The target is a helix-turn-helix protein from Alphaproteobacteria: MAEQLDLKPWDATEFLDSEEMISEYLAVAFEEGDAEEIRIALNNVARARGMSDLQKETGLSRSALYKALGEGGNPTLDTLLAIVKALGVKMSVVG

The starting binder is a nanobody, numbered sequentially along its chain: EVQLVESGGGLVQPGGSLRLSCAASGFTASRLDVIGWVRRAPGKGEELVARIILLNGNTYYADSVKGRFTISADISKNTAYLQMNSLRVEDTAVYYCARRNLLQEPDPDNIIWGQGTLVTVSS

Folding the sequences together gives this model.
């Protein structure tokens, strides 16, 4: 069967259903991930939240969001911070 | 190399119990790893039976197994378990252990699968 396994139960978006879970997920992503992995994590949260809501809160076009978070994306610091703020997450550093 | 090896399947009577194990090797554990069990019964599609997120131990169970099955993980042994109690004939299936990391794209190629272990529930 060329049909894919139904991967919906495995999609991160199925588990990113609360602000607490999103915050825990992103905290670990920033702690453990490289830049590409962090981009993937932010994209997963954006998909779970909804791109339309993220557009409204960041003021970025759908094209700009897709370019920043999609495959091969590398957002500027300003764009990254706007997205993080729109997701309702606070960033801090610990030493 | 990266491997998942299941064990613990077999023949059991209705009402019986089995404990499946899934030992992993060849990769570094991450708090964002998700370990789960997927079953395929003859002539049916795949069903996610249970999964556990190592980050905080959050579990998911299919409605068909809630209250009867328990998933757990021993991070120090890189092993996950599925305790199956009160087994029914409809639980008969090949059970596959599966593992993925939530920092990977949701792509079939990013899921590591075991070979499967057969569970038969019959008189």
């Amino acid at each position: 069967m060329a049909e894919q396994l139904d991967l919906k139960p495995w999609d991160a978006t199925e588990f990113l259903d609360s602000e607490e879970m999103i915050s825990e997920y992103l905290a670990v992503a920033f702690e453990e991930g490289d830049a590409e992995e962090i981009r993937i994590a932010l994209n997963n949260v954006a998909r779970a939240r909804g791109m339309s809501d993220l557009q409204k809160e960041t003021g970025l076009s759908r094209s700009a969001l897709y370019k920043a978070l999609g495959e091969g994306g590398n957002p500027t610091l300003d764009t990254l911070l706007a997205i993080v703020k729109a997701l309702g997450v606070k960033m801090s550093v610990v030493g | 190399e990266v491997q998942l090896v299941e064990s613990g399947g077999g023949l059991v009577q209705p009402g019986g119990s089995l404990r499946l194990s899934c030992a992993a090797s060849g990769f570094t554990a991450s708090r964002l790893d998700v370990i789960g069990w997927v079953r395929r019964a003859p002539g049916k599609g795949e069903e996610l039976v249970a999964r556990i997120i190592l980050l905080n131990g959050n579990t998911y169970y299919a409605d068909s197994v809630k209250g009867r099955f328990t998933i757990s993980a021993d991070i120090s042994k890189n092993t996950a378990y599925l305790q199956m109690n009160s087994l029914r004939v409809e639980d008969t299936a090949v059970y596959y252990c599966a593992r993925r990391n939530l920092l990977q794209e949701p792509d079939p190629d990013n899921i590591i699968w075991g070979q499967g272990t057969l569970v038969t529930v019959s008189s």

Every effect on binding described here, like every structure, is computed rather than measured in an experiment.

What do the changes L102->F and L103->V in the binder's CDR3 do? They are predicted to diminish binding. F102 spreads from the leucine's contact with target A12 to W10, D11 and F15, while V103 keeps target E37 but trades A29 for I40. Broader contact is evidently no guarantee of a better fit, and the starting design remains the running best.

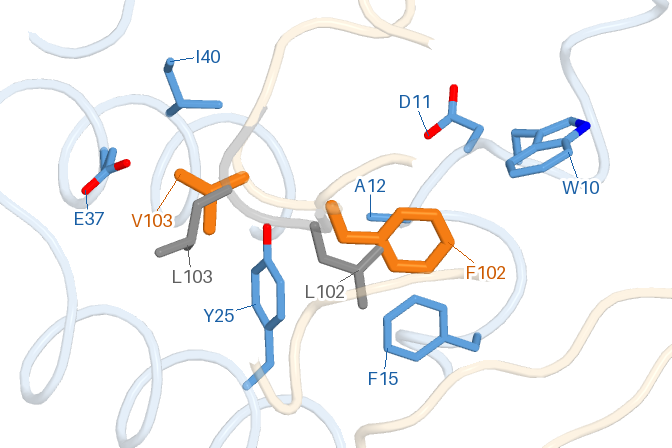
L102->F and L103->V near target W10, F15, Y25 and E37, with old side chains gray, new ones orange and target residues blue. Each close-up shows one of several predicted models, with close polar atoms joined by dashes; the description keeps to bonds found in a majority of the models.

How does a mutant with R31->W in CDR1 and L103->W and P106->H in CDR3 fare? It is predicted to destabilize the complex greatly. Binder L103 lay against target A29 and E37, while R31 and P106 only grazed the target. The bulky rings may be hard to accommodate, but the mutant cannot be placed reliably enough to tell.

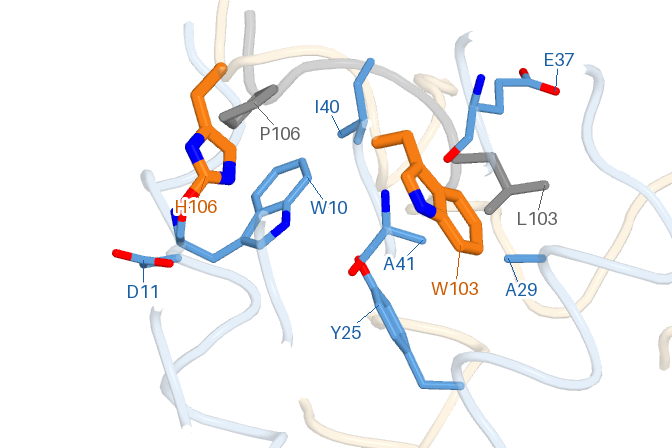
L103->W and P106->H with target W10, A29, E37 and I40.

What follows from N56->L in CDR2 with R100->Y and Q104->S in CDR3? This mutant is predicted to boost binding and becomes the running best. Where N56 merely brushed target M21, L56 rests against E20 and M21, plausibly because leucine suits methionine's nonpolar side chain. Y100 stays on target W10 without arginine's hydrogen bond to its backbone, and S104 remains peripheral. All three changes carry forward, though their separate contributions are unknown.

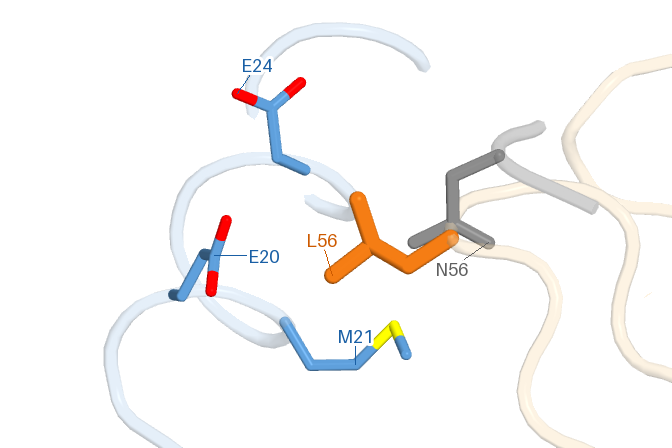
N56->L beside target E20, M21 and E24.

What if L102->F is now paired with L103->I? The pair is predicted to diminish binding sharply. F102 adds contact with target W10 but loses the backbone hydrogen bonds that L102 made to target Y25 and N44. I103 picks up the N44 bond while leaving target Y25 and A29, and the binder shifts. The loop seems sensitive to shape even when its side chains stay hydrophobic.

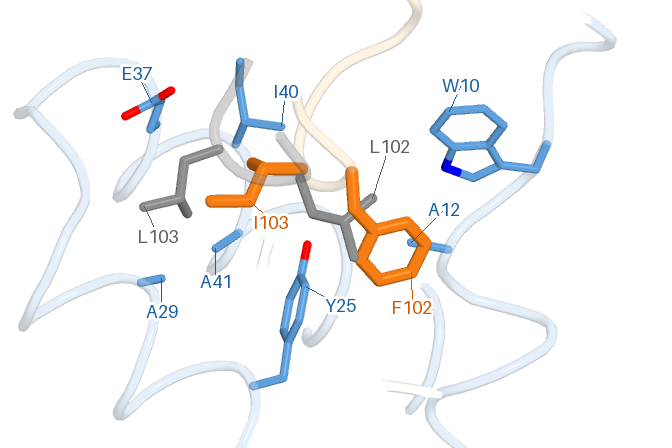
L102->F and L103->I among target W10, Y25, A29 and I40.

How does the complex respond to L103->N and E105->N in CDR3? Its predicted stability is about the same, and the running best stays. N103 hydrogen-bonds to target Y25 and the backbone of E37 and A41, perhaps making up for leucine's nonpolar contacts. N105 gives up a salt bridge to target R39 but also removes a negative charge near target E36, effects that may offset each other.

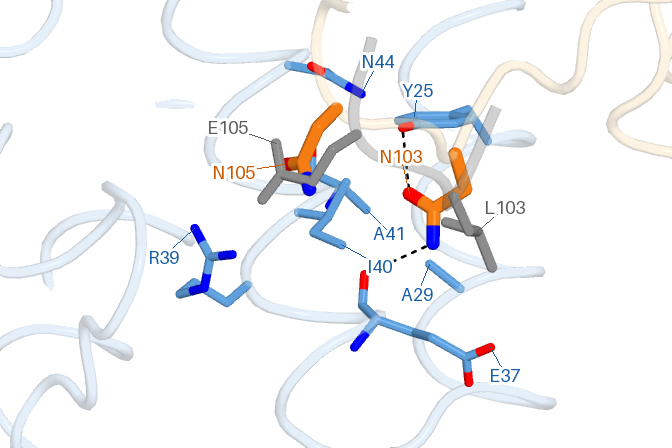
L103->N and E105->N with target Y25, E37, R39 and A41.

What comes of L55->V in CDR2 together with the reversion Y100->R? The mutant is predicted to destabilize the complex. L55 lay along a target helix at M21, E24 and Y25, where the shorter valine finds no lasting contact. R100 regains its hydrogen bond to the backbone of target W10, but binder L102 loses its bond to target N44. Lost reach at position 55 is a plausible cause.

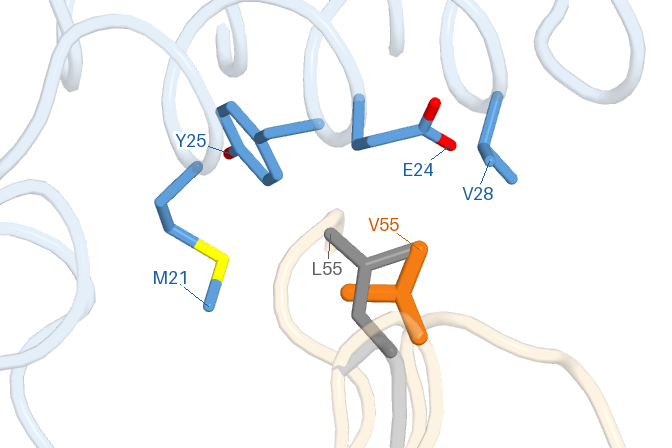
L55->V facing target M21, E24, Y25 and V28.

Where do S30->T in CDR1, L56->N and Y100->G lead? Together they are predicted to diminish binding. Glycine has no ring to lay against target W10, and N56 retreats from target E20 and M21 to a faint touch on M21. Binder position 30 skims target E32 either way, so the other two changes probably matter more.

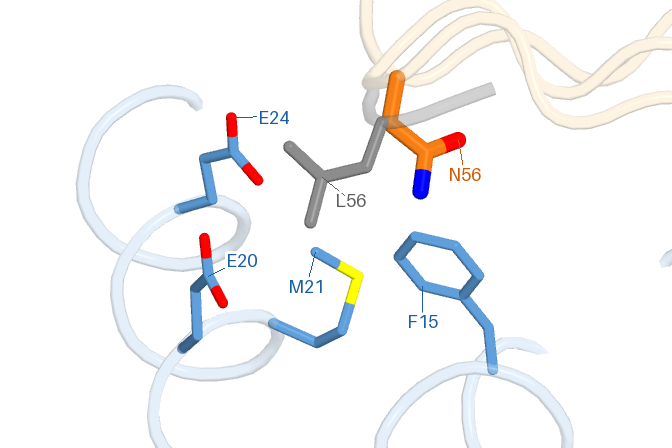
L56->N near target F15, E20, M21 and E24.

And if L56->N comes with I53->V in CDR2 and E105->S? This combination is predicted to destabilize the complex. V53 still meets target F15, but N56 keeps only target M21, and S105 lets go of target R39 and I40. The binder also shifts, so the cost cannot be assigned to any one change.

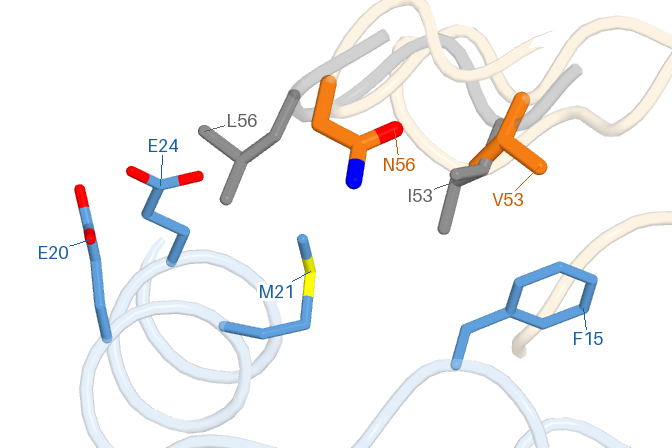
L56->N and I53->V with target F15, E20 and M21.

What about L56->N with only S104->L? The mutant is predicted to diminish binding. Binder position 104 hardly reaches target I40 as either residue, whereas N56 holds target M21 but loses E20. This is the clearest suggestion that leucine at 56 is useful, perhaps because it covers the nonpolar stem of the glutamate as well as the methionine.

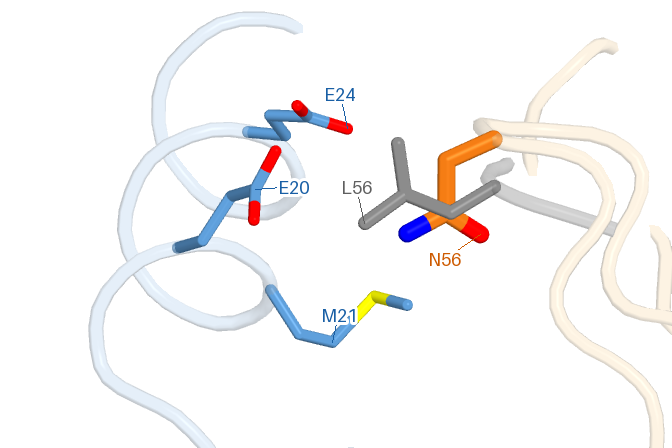
L56->N next to target E20, M21 and E24.

What is the effect of R31->V, R51->M and I111->F, one in each CDR? They are predicted to destabilize the complex severely. V31 touches target V28 but forfeits a salt bridge to target E31. M51 keeps target F15 and gains W10, losing arginine's hydrogen bond to the backbone of target P9, while F111 extends from target W10 to P9. The binder shifts and its L55 leaves target M21 and E24, so added nonpolar contact may come at the expense of fit elsewhere.

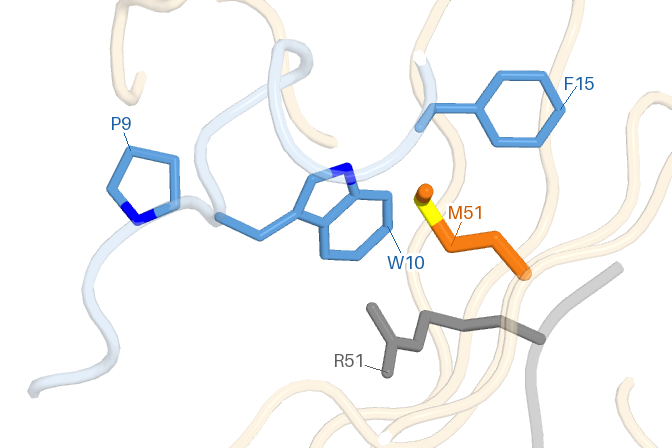
R51->M beside target P9, W10 and F15.

How do N58->K in CDR2 and L103->T and D107->S in CDR3 play out? Predicted binding is essentially unchanged, and none is kept. K58 forms a salt bridge with target D17, the smaller T103 retains target Y25 and E37 but not A29, and position 107 stays marginal. Gains and losses may cancel, or an exposed salt bridge may simply be worth little.

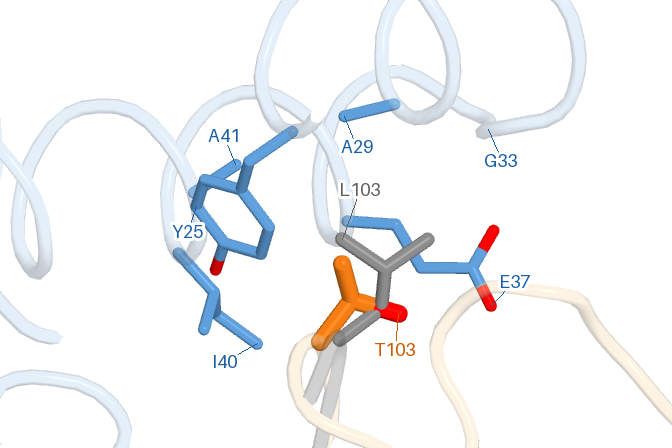
L103->T among target Y25, A29, E37 and A41.

What happens with R31->A, R51->D and L55->Y? The mutant is predicted to diminish binding greatly. A31 cannot form the salt bridge to target E31, and D51 trades target P9 for W10 while bringing negative charge toward an acidic target. Y55 loses leucine's hold on target M21, E24 and Y25, which suggests that this site needs the proper shape as well as reach.

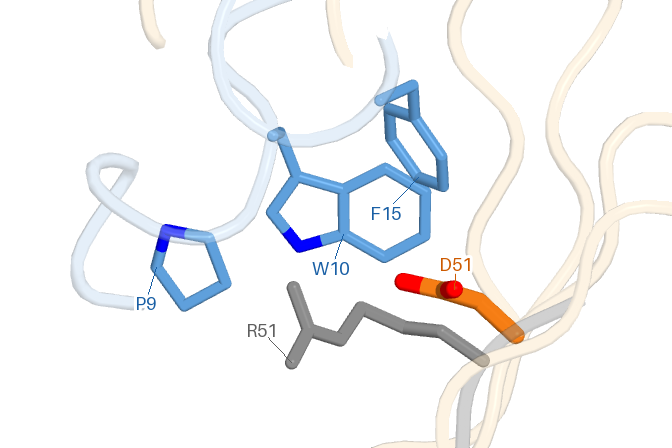
R51->D with target P9, W10 and F15.

How does L55->Y do alongside R51->V and E105->H? These changes are predicted to destabilize the complex strongly. Y55 again finds no stable partner, V51 lacks the hydrogen bond to target P9, and H105 loses the salt bridge to target R39, only skimming I40 and E71. As the binder shifts, its V34 also leaves target W10 and F15, so the damage appears widespread.

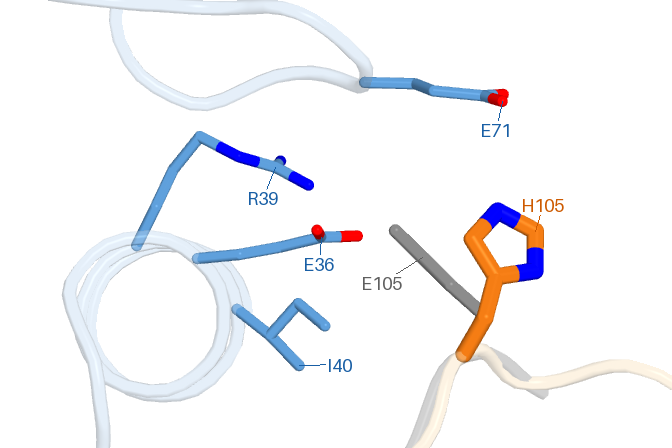
E105->H near target E36, R39, I40 and E71.

What results from L55->A, L103->V and S104->W? They are predicted to diminish binding by a wide margin. A55 no longer engages target M21, E24 or Y25. V103 exchanges target A29 for A41, and W104, despite its size, scarcely meets target I40. Removing leucine from 55 looks the likeliest cause, though it is not tested alone.

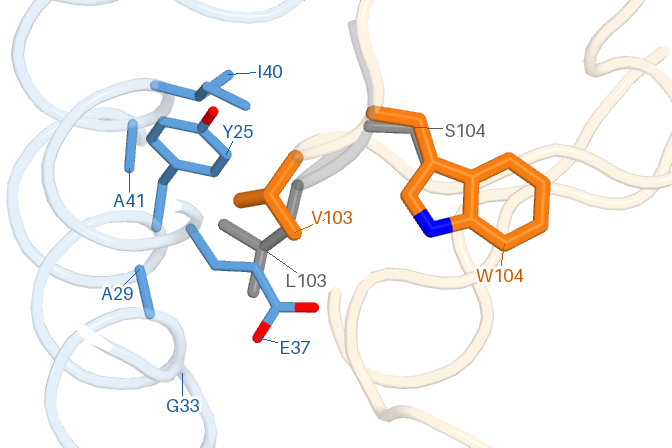
L103->V and S104->W with target Y25, A29, I40 and A41.

What do R51->L, L55->F and L102->I do together? The mutant is predicted to destabilize the complex markedly. L51 touches target W10 in place of P9 and F15, and F55 keeps target E24 and Y25 but misses M21. I102 preserves leucine's nonpolar contacts yet loses the backbone hydrogen bonds to target Y25 and N44, possibly because its different shape repositions the loop.

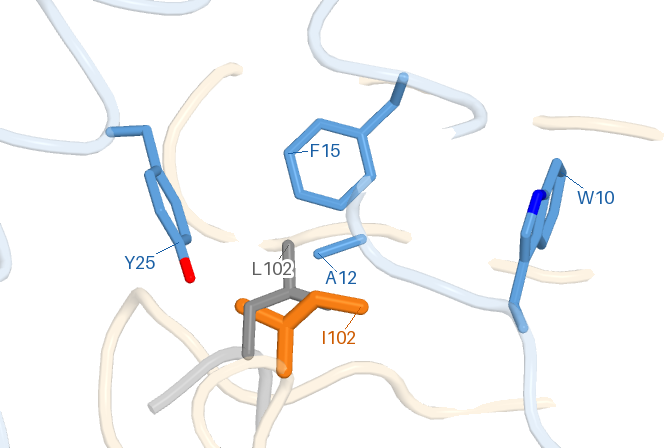
L102->I among target W10, A12, F15 and Y25.

How does the binder fare with A29->L and L32->F in CDR1 plus E105->D? This mutant is predicted to stabilize the complex and becomes the running best. F32 keeps target Y25 and V28 and extends to target A29, a nonpolar patch that plausibly suits a broad ring. Neither L29 nor D105 of the binder makes lasting contact, so both the attraction to target R39 and the repulsion from E36 disappear. The binder also shifts, bringing its framework V38 and E46 onto target L7 and L5, so F32 cannot take sole credit.

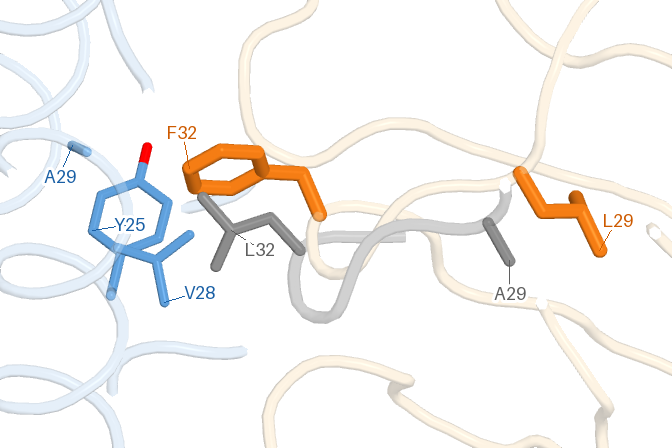
Binder changes L32->F and A29->L with target Y25, V28 and A29.

What follows from the reversion D105->E together with P108->S in CDR3? The pair is predicted to boost binding, and both changes are kept. Longer than aspartate by one methylene, E105 restores the salt bridge to target R39 and lies against I40 and E71, apparently outweighing the nearby negative charges of target E36 and E71. Position 108 stays clear of the target, but removing proline may let the loop settle: binder S104 gains a backbone hydrogen bond to target N44, and binder P106 meets target R47.

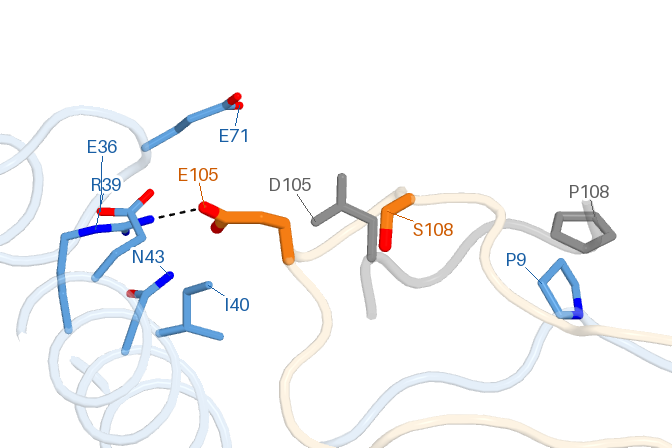
D105->E and P108->S with target E36, R39, I40 and E71.

This mutant is the best overall and is predicted to bind far better than the start. It carries A29->L, L32->F, N56->L, R100->Y, Q104->S and P108->S: EVQLVESGGGLVQPGGSLRLSCAASGFTLSRFDVIGWVRRAPGKGEELVARIILLLGNTYYADSVKGRFTISADISKNTAYLQMNSLRVEDTAVYYCARYNLLSEPDSDNIIWGQGTLVTVSS

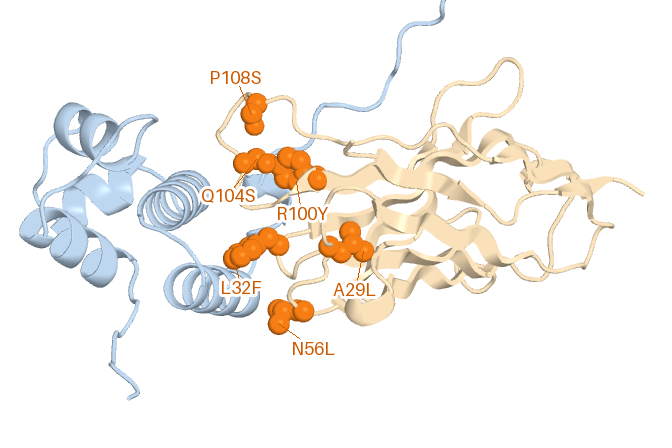
The final complex, with the target pale blue, the binder pale orange and side chains that differ from the start as orange spheres.

Against this target, the predictions favor closely fitted nonpolar side chains: binder F32 on target Y25, V28 and A29, leucines at 55 and 56 along the target helix around M21 and E24, and Y100 over target W10, A12 and F15. They also favor leucine at 102, with its backbone bonded to target Y25 and N44, and arginine at 51 beside target F15, although that arginine's hydrogen bond to target P9 is absent from the best design. Glutamate at 105 suits target R39 in the final arrangement, while position 103 appears to tolerate asparagine or threonine as well as leucine.

The predictions disfavor smaller or aromatic residues at binder position 55, asparagine at 56, phenylalanine or isoleucine at 102, and nonpolar or acidic replacements for R51, and extra bulk at 104 brings no new contact there. Because every mutant combines changes, each of these preferences is an inference.